# Redesigning an antibody against an antibiotic biosynthesis monooxygenase

The target is an antibiotic biosynthesis monooxygenase from an Actinomycetes bacterium.

Target sequence: MSPPMIIIAGTISFDPAKREALETGFAAMQAETLQEAGCGSYEIYNSRTEAGTVLIFEKWESEEALAAHMVSPHMAAFGGVMGAIGITGIDINKYSGATEGPLR

Starting antibody Fv, numbered sequentially along each chain: VH: QVQLVQSGAEVKKPGASVKLSCKASGYTFTKYLIHWVRQAPGQSLEWLGWIDIHDGTTQYSQKFQDRVTITRDTSARTSYMELSSLRSGDTAVYFCARIGSSSGGFYFDYWGKGTLVTVSS VL: DIQMTQSPDSLAVSLGERATINCKSSQSYNGNDYYFNDLAWYQQKPGQPPKVLIYWVSTRASGVPDRFSASGSGTDFTLTISSLQAADVAVYYCHQYLLGVWTFGQGTKVEIK

Modelled complex:
């Protein structure tokens, strides 16, 4: 049970004063995304050194699942949240062909 | 075989409202966003809003948010767009369009043929 | 708000020659625009709805002839018709989805010279 995973990972930068708005919008986004077929993980993590930076980390079971996610209504809504906040940077990448397994 | 079939032309007076329909066929209606876009004669395309067919969630253009309402009837596979307080500047062709999902991008892969709304005194 | 500005407003090109249309977005942000920035091109003939030609900046939609190509980065984008045909006489629009905003350019009319 270890088909290739698609990993989406990277950073979103924003005004730290807007953290609550970002976290509220993300919670709504996450709640919908975790119900999608093929979503393994969907979460953001705070940077310990940059108050206005979060890491997003996602696991997807297939290209088809990711493609459906990218055009979902909750993706459209979350894009609007980030636009209203005025995010200052996005650096998110796709990593294909990963095999998930124990560290050792 | 995806089709978006729109209702017929409307002539309205200023101050009235109009409600247009867009009936979908050839795909699973609840899995796609429907957008409404208009085009005044000789002018560019202007985005009005979208609706999530599954739960009825909408986003509207800030320019139109006080006057536009987008709804759907899932059993009839139909989206509706209502524009109130009409004025002569609302004379336009109103399109519905679907977001393409198979490639994973926000672009309009199928369009209705449009409905002409004429607002004149 | 995002403005999408096309140039030129109209373009006359001889049959078989190259047509080039530019589109400039008023907004950029620092990053790779994976999830929240989709750039597309549409063709519209009189009395018809728009038809998608290009999405994701440079990907041709199914059934679109290979004489249509597109490129761009940052705020500057280009649609090219490598050898204009009579069937290509139309108005061309760029469109950007960016962070919840859906914006069309003003259009470029392409005619035969």
């Amino acid at each position: 049970m270890s088909p290739p995973m698609i990993i989406i990972a990277g950073t979103i930068s924003f005004d730290p004063a807007k953290r609550e708005a970002l976290e509220t919008g993300f919670a709504a986004m996450q709640a919908e995304t975790l119900q999608e077929a093929g979503c393994g993980s969907y979460e953001i993590y705070n940077s310990r050194t940059e108050a206005g930076t979060v890491l997003i980390f996602e696991k997807w079971e297939s290209e088809e699942a990711l493609a459906a996610h990218m055009v979902s209504p909750h993706m459209a809504a979350f894009g609007g949240v980030m636009g209203a906040i005025g995010i200052t940077g996005i650096d998110i990448n796709k990593y294909s062909g990963a095999t998930e397994g124990p560290l050792r | 075989q995806v089709q978006l079939v729109q209702s017929g032309a409307e002539v309205k007076k200023p101050g009235a409202s109009v409600k247009l329909s867009c009936k979908a066929s050839g795909y699973t209606f609840t899995k796609y966003l429907i957008h409404w876009v208009r085009q005044a004669p000789g002018q560019s395309l202007e985005w009005l809003g979208w609706i999530d067919i599954h739960d009825g969630t909408t986003q509207y253009s800030q320019k139109f948010q006080d006057r536009v309402t987008i709804t759907r009837d899932t059993s009839a596979r139909t989206s509706y767009m209502e524009l109130s307080s009409l004025r002569s500047g609302d004379t336009a062709v109103y399109f519905c369009a679907r977001i393409g999902s198979s490639s994973g991008g926000f672009y309009f892969d199928y369009w209705g043929k449009g409905t002409l709304v004429t607002v004149s005194s | 708000d995002i403005q999408m500005t096309q140039s030129p407003d109209s373009l006359a090109v001889s049959l078989g020659e190259r047509a080039t249309i530019n589109c400039k977005s008023s907004q950029s942000y620092n990053g790779n625009d994976y999830y929240f920035n989709d750039l597309a091109w549409y063709q519209q003939k009189p009395g018809q709805p728009p038809k998608v030609l290009i999405y994701w900046v440079s990907t041709r939609a199914s059934g679109v002839p290979d004489r249509f190509s597109a490129s761009g980065s940052g705020t500057d984008f280009t649609l090219t018709i490598s050898s204009l045909q009579a069937a290509d006489v139309a108005v061309y629009y760029c469109h950007q989805y960016l962070l919840g905003v859906w914006t069309f350019g003003q259009g470029t009319k392409v005619e035969i010279k």

All structures and binding effects here, however plausible, are computed rather than measured.

## Around the target's Val71, Pro73 and Ile92

The first variant combines heavy-chain D52S and S101A with light-chain N32D, and computed binding goes down sharply. In the starting design, heavy-chain Asp52 rests against target Pro73, while light-chain Asn32 hydrogen-bonds to target Asn93 and the Ile92 backbone. Aspartate lacks asparagine's side-chain hydrogen-bond donor, which may matter, but the variant cannot be placed reliably on the target. The starting design remains the current lead.

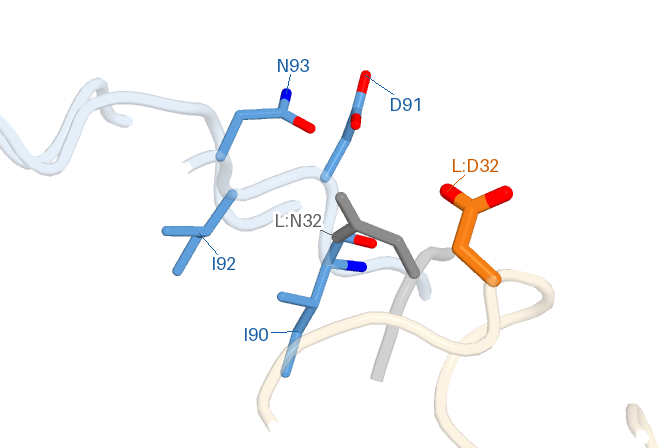
Light-chain N32D, overlaid on the earlier pose, with the old side chain gray, the new one orange and target Ile90 to Asn93 blue. In every panel, a dashed line is a polar contact in that particular model; the text counts only contacts that most of the models share.

Heavy-chain G104D and F106T with light-chain Y35W also send computed binding far down. Heavy-chain Phe106 originally covers target Val71, Met75 and Ala76. Light-chain Tyr35 nestles among target Ile8, Met70, Met75 and Ile92 and hydrogen-bonds to Glu58. The new contacts are uncertain, but threonine offers less nonpolar surface than phenylalanine, and tryptophan is bulkier than tyrosine and lacks its hydroxyl.

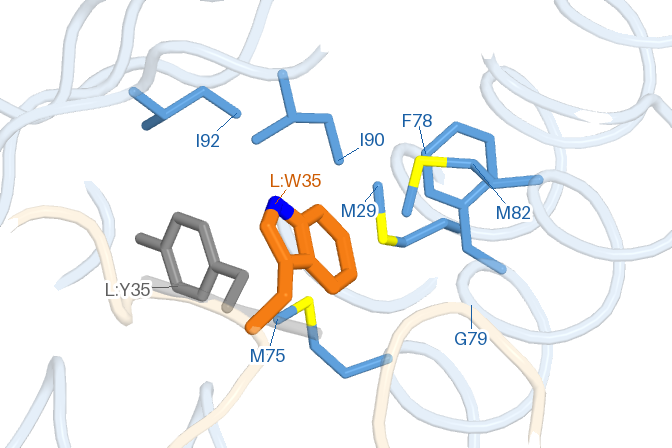
Light-chain Y35W among target residues including Met75, Phe78, Met82 and Ile92.

With heavy-chain D52N alone, computed binding drops steeply. The contact with target Pro73 gives way to an unresolved arrangement. Since asparagine is nearly the same shape as aspartate, the charge or hydrogen-bonding pattern probably matters, although contact with a proline does not explain why.

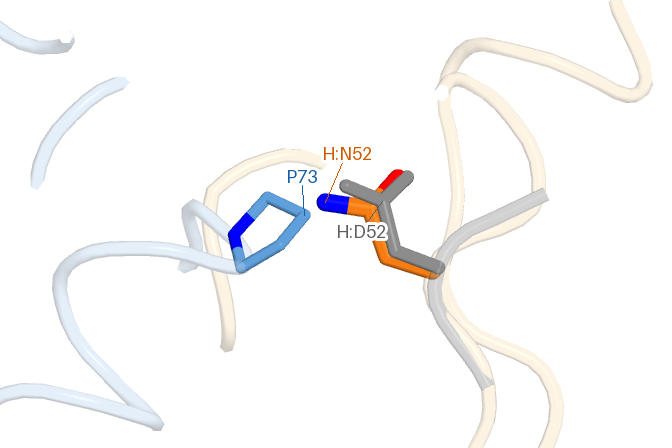
Heavy-chain D52N beside target Pro73, overlaid on the earlier pose.

Next come heavy-chain D52R and F106Y with light-chain Y97N, and computed binding falls a long way. These reverse the charge beside target Pro73, add a hydroxyl to the ring on Val71 and remove a ring that grazes Ala76 and Gly79. No dependable complex emerges, and any of the three could be responsible.

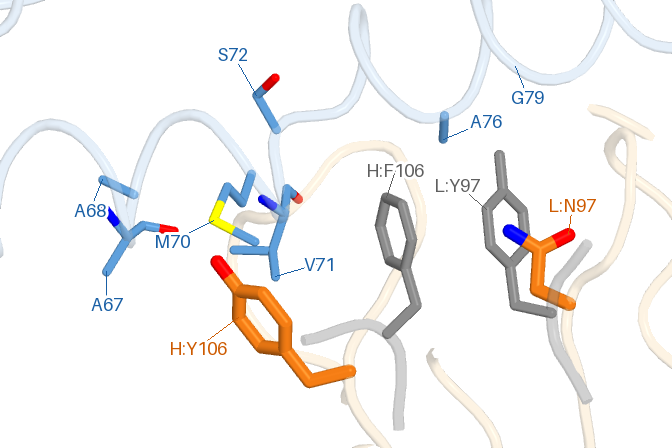
Heavy-chain F106Y and light-chain Y97N near target Met70, Val71, Ala76 and Gly79, overlaid on the earlier pose.

## Along the target's helices

Pairing heavy-chain W50D and G104L takes computed binding down. Heavy-chain Trp50 lies on target Ala76, whose methyl group is a poor partner for a charged aspartate. Leucine may also crowd the spot where heavy-chain Gly104 skims target Ala67, Met70 and Val71. Without a settled pose, both explanations are tentative.

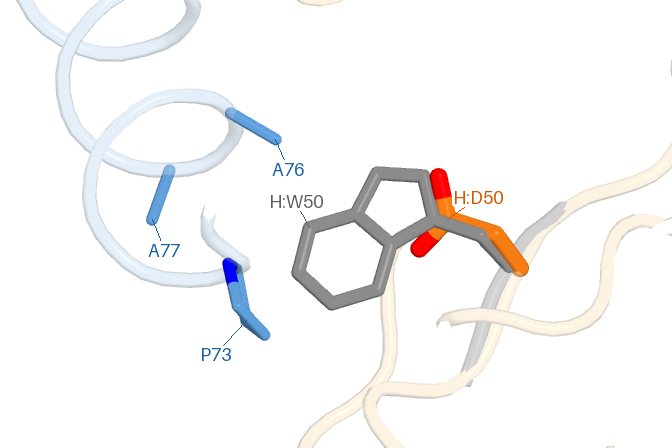
Heavy-chain W50D near target Pro73, Ala76 and Ala77, overlaid on the earlier pose.

Heavy-chain S101R joins light-chain G31Q and Y97K, and computed binding plunges. The original residues only brush the target, near Ala67, Ile90 and Gly79 respectively. The variant's position is unclear, but these margins may have little tolerance for longer side chains or added positive charge.

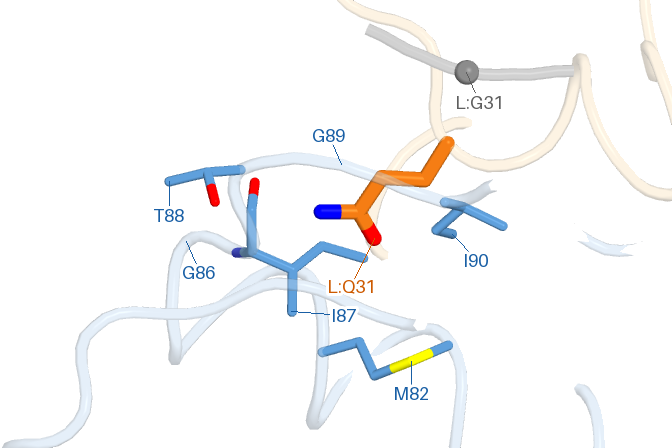
Light-chain G31Q near target Met82 and Gly86 to Ile90, overlaid on the earlier pose.

For heavy-chain W50F, G100F and G104S, computed binding goes down. The ring on target Ala76 shrinks, and two glycines close to target Val71 acquire side chains. Lost coverage or a distorted loop could account for the result, though there is no trustworthy pose to check.

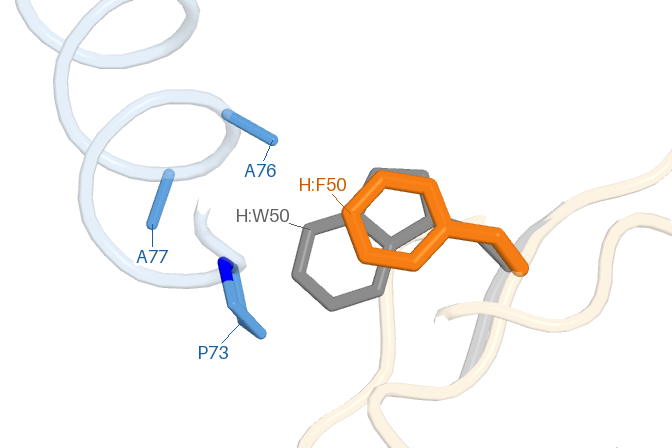
Heavy-chain W50F near target Pro73, Ala76 and Ala77, overlaid on the earlier pose.

Combining heavy-chain G105R with light-chain Y29A and G100S lowers computed binding greatly. Alanine removes the ring that lies against target Ile90, while the replaced glycines sit beside target Val71 and Gly79, where extra bulk may interfere. Again, the modelled complex is too uncertain to read.

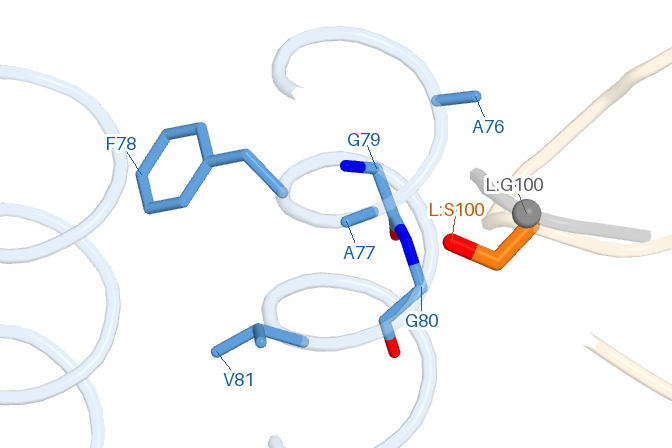
Light-chain G100S beside target Ala76 to Val81, overlaid on the earlier pose.

## The first light-chain loop and the target's strand

With heavy-chain S102E and light-chain F36H, computed binding stays about level. Light-chain Phe36 spans target Met75, Phe78, Gly79, Met82 and Ile90, and histidine keeps only the last two. The heavy-chain glutamate finds no lasting partner where serine grazed target Ala67. A smaller, more polar ring seems tolerable in this combination, but neither replacement is kept.

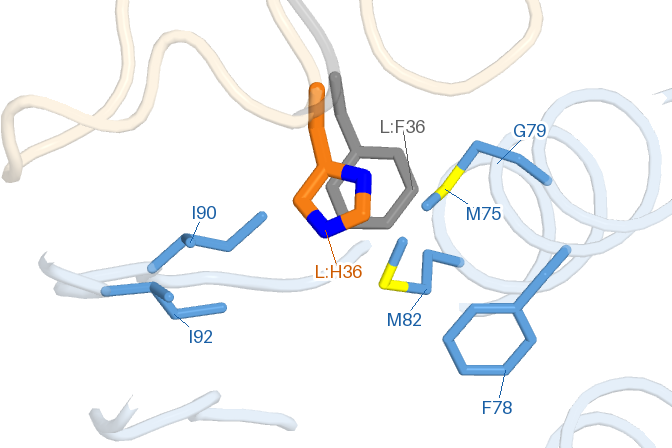
Light-chain F36H among target Met75, Phe78, Gly79, Met82 and Ile90.

Heavy-chain D55N and light-chain D33N come next, and computed binding goes up. Neither aspartate has a steady target contact, but the new light-chain Asn33 hydrogen-bonds to the backbone of target Ile92. An amide suits an exposed strand because it can both donate and accept hydrogen bonds. Heavy-chain Asn55 still has no partner, though removing its charge could also contribute. This variant becomes the current lead.

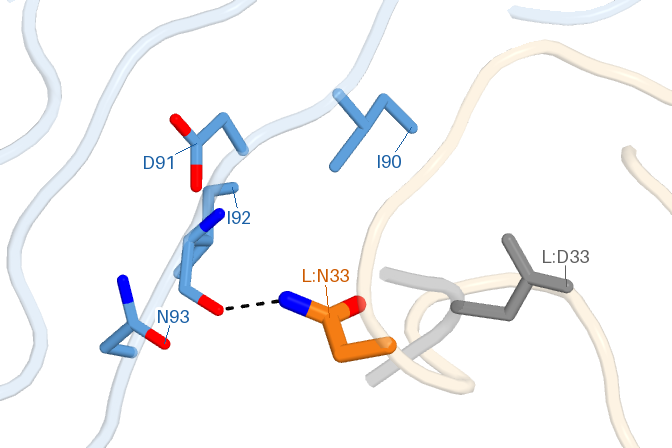
Light-chain D33N beside target Ile90, Asp91, Ile92 and Asn93.

On that background, heavy-chain D52L and light-chain N33L drive computed binding far down. The heavy-chain leucine still meets target Pro73, and the light-chain leucine trades the Ile92 hydrogen bond for nonpolar contact with target Ile90. Light-chain Asn30 and Asn32 lose their backbone hydrogen bonds to Ile90, and heavy-chain Trp50 leaves target Ala76, suggesting a disturbance on both sides of the interface.

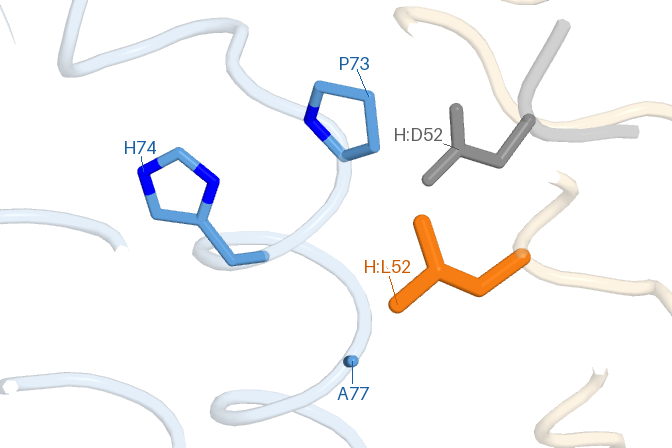
Heavy-chain D52L beside target Pro73, His74 and Ala77.

When heavy-chain T30G and K31V accompany light-chain N33F, computed binding declines. The heavy-chain positions have little or no target contact before or after. Phenylalanine gives up the bond to target Ile92 without finding another partner, and light-chain Asn32 loses its hold on target Ile90 and Asp91. Poorer pairing with the strand is a plausible cause.

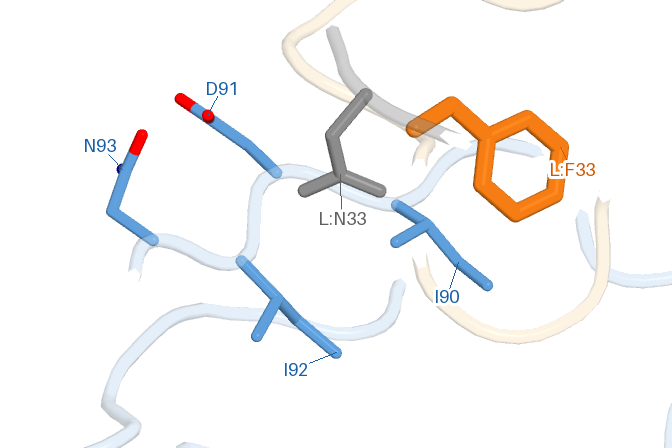
Light-chain N33F beside target Ile90 to Asn93.

Light-chain F36Y by itself brings computed binding down. Both rings contact target Met75, Gly79 and Met82, so the contacts do not explain the loss. Given that polar histidine was tolerated earlier, tyrosine's extra length may matter more than its polarity.

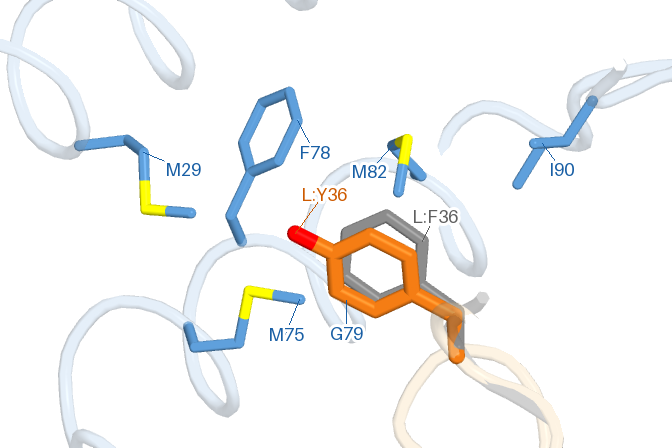
Light-chain F36Y among target Met75, Phe78, Gly79 and Met82.

Light-chain N33L returns on its own, and computed binding goes down. Leucine again exchanges the bond to target Ile92 for contact with Ile90, which light-chain Tyr29 now leaves. Nonpolar contact appears to be a poor substitute for the amide here. The drop is smaller than with heavy-chain D52L included, implying that losing Asp52 carries its own cost.

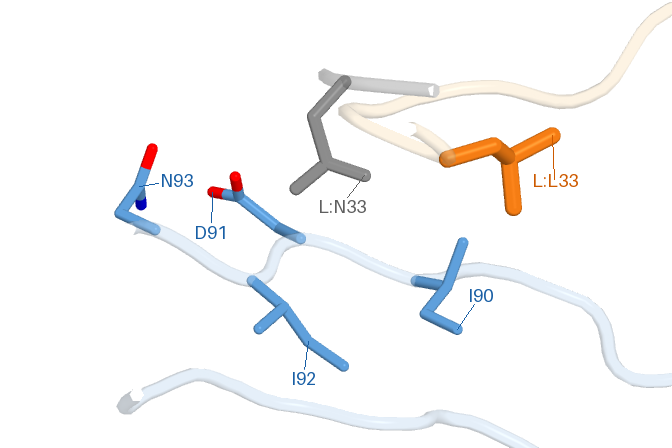
Light-chain N33L beside target Ile90 to Asn93.

## The third loops and the pocket at target Glu58

With light-chain L98Y, computed binding rises. Neither leucine nor tyrosine makes steady contact with the target. In fact, heavy-chain Phe106 loses target Met75, and light-chain Tyr29 and Asn30 lose their interactions with target Ile90. The contacts do not explain the gain, which might come from a change in loop support. The replacement joins the two asparagines in the current lead.

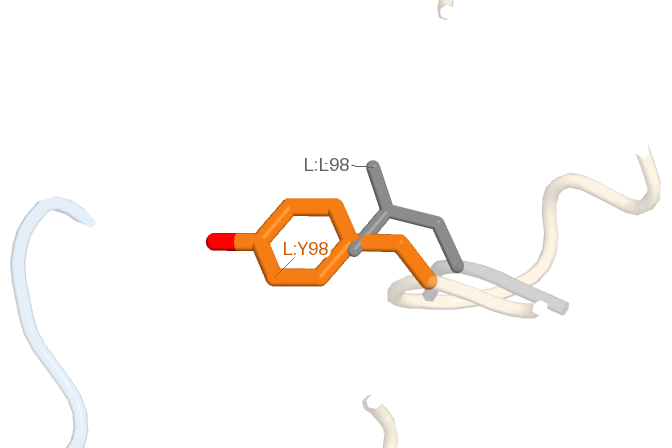
Light-chain L98Y, with no target residue close enough to draw.

Heavy-chain W50I plus light-chain Y35D pushes computed binding steeply down, leaving no reliable pose. Isoleucine removes the broad ring over target Ala76 and Ala77. Aspartate removes the ring among target Ile8, Met70, Met75 and Ile92, and would put a negative charge near Glu58, tyrosine's hydrogen-bond partner. Either change could be costly.

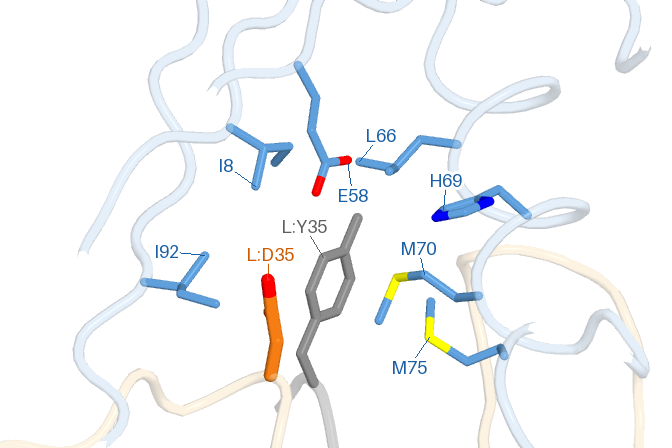
Light-chain Y35D among target Ile8, Glu58, Met70, Met75 and Ile92, overlaid on the earlier pose.

After the single replacement heavy-chain S103F, computed binding falls sharply. Like serine, phenylalanine only grazes target Ala67, but heavy-chain Ile99 and Phe106 both lose target Val71. The large ring probably shifts the loop without earning a useful contact of its own.

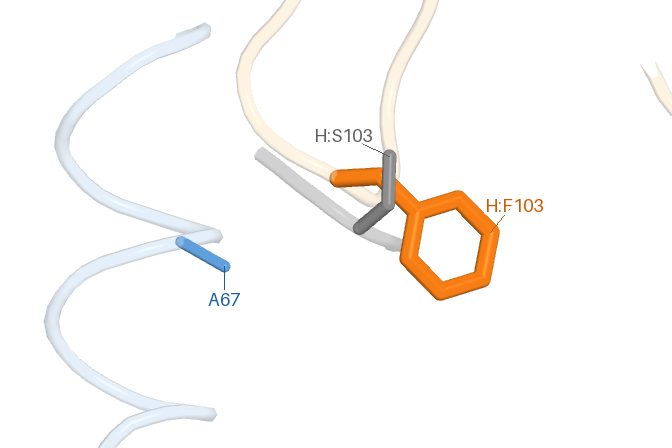
Heavy-chain S103F beside target Ala67.

Heavy-chain L33M, I99P and F106Q together move computed binding up. Flexible methionine keeps leucine's contact with target Pro73 and also reaches Ala76. Proline preserves the contact with target Val71 and may stiffen the loop. Glutamine gives up phenylalanine's hold on target Val71 and Ala76 and merely brushes Met70, while light-chain Tyr35 adds close contact with target Glu58. All three replacements are kept, and their contributions cannot be separated.

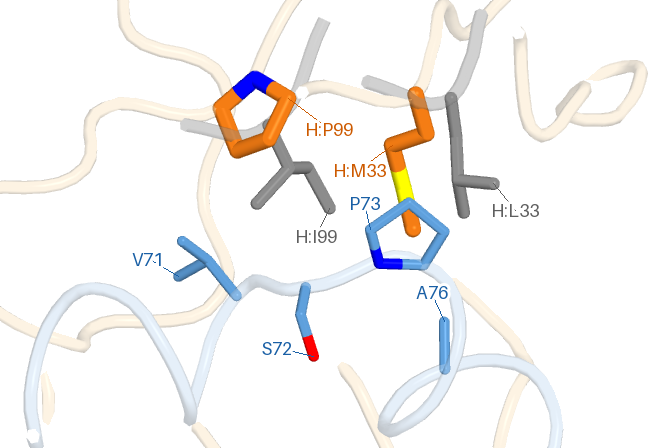
Heavy-chain L33M and I99P beside target Val71, Ser72, Pro73 and Ala76.

## The whole interface

This last variant is the best overall, carrying heavy-chain L33M, D55N, I99P and F106Q and light-chain D33N and L98Y. Its computed binding is far above that of the starting design, and its interface is predicted with confidence.

Final sequence: VH: QVQLVQSGAEVKKPGASVKLSCKASGYTFTKYMIHWVRQAPGQSLEWLGWIDIHNGTTQYSQKFQDRVTITRDTSARTSYMELSSLRSGDTAVYFCARPGSSSGGQYFDYWGKGTLVTVSS VL: DIQMTQSPDSLAVSLGERATINCKSSQSYNGNNYYFNDLAWYQQKPGQPPKVLIYWVSTRASGVPDRFSASGSGTDFTLTISSLQAADVAVYYCHQYYLGVWTFGQGTKVEIK

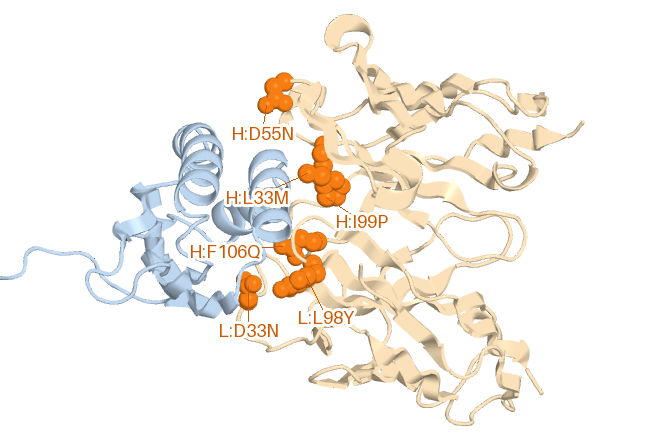
The final complex, with the target pale blue, the antibody pale orange and side chains that differ from the start as orange spheres.

The predictions favor a binder that covers this target's nonpolar helical surface and supplies a few well-placed polar groups. Light-chain Tyr35 appears central, with its ring among target Ile8, Leu66, Met70, Met75 and Ile92 and a hydrogen bond to Glu58. Light-chain Phe36 and Leu99 cover the area around target Met82, and light-chain Trp56 meets target Met70. Beside the target's strand, light-chain position 33 fares better with asparagine than with leucine, although in the final model it rests on target Ile90 instead of bonding to Ile92. Tyrosine is favored at light-chain 98 despite having no steady target contact.

On the heavy-chain side, the predictions favor nonpolar Met33, Trp50 and Pro99 over target Val71, Pro73, Ala76 and Ala77, with aspartate retained at heavy-chain 52. They argue against tyrosine at light-chain 36 and a bulky ring at heavy-chain 103. Less certainly, because those replacements came in groups, they also argue against replacing light-chain Tyr35, heavy-chain Trp50 or the loop glycines that lie close to the target.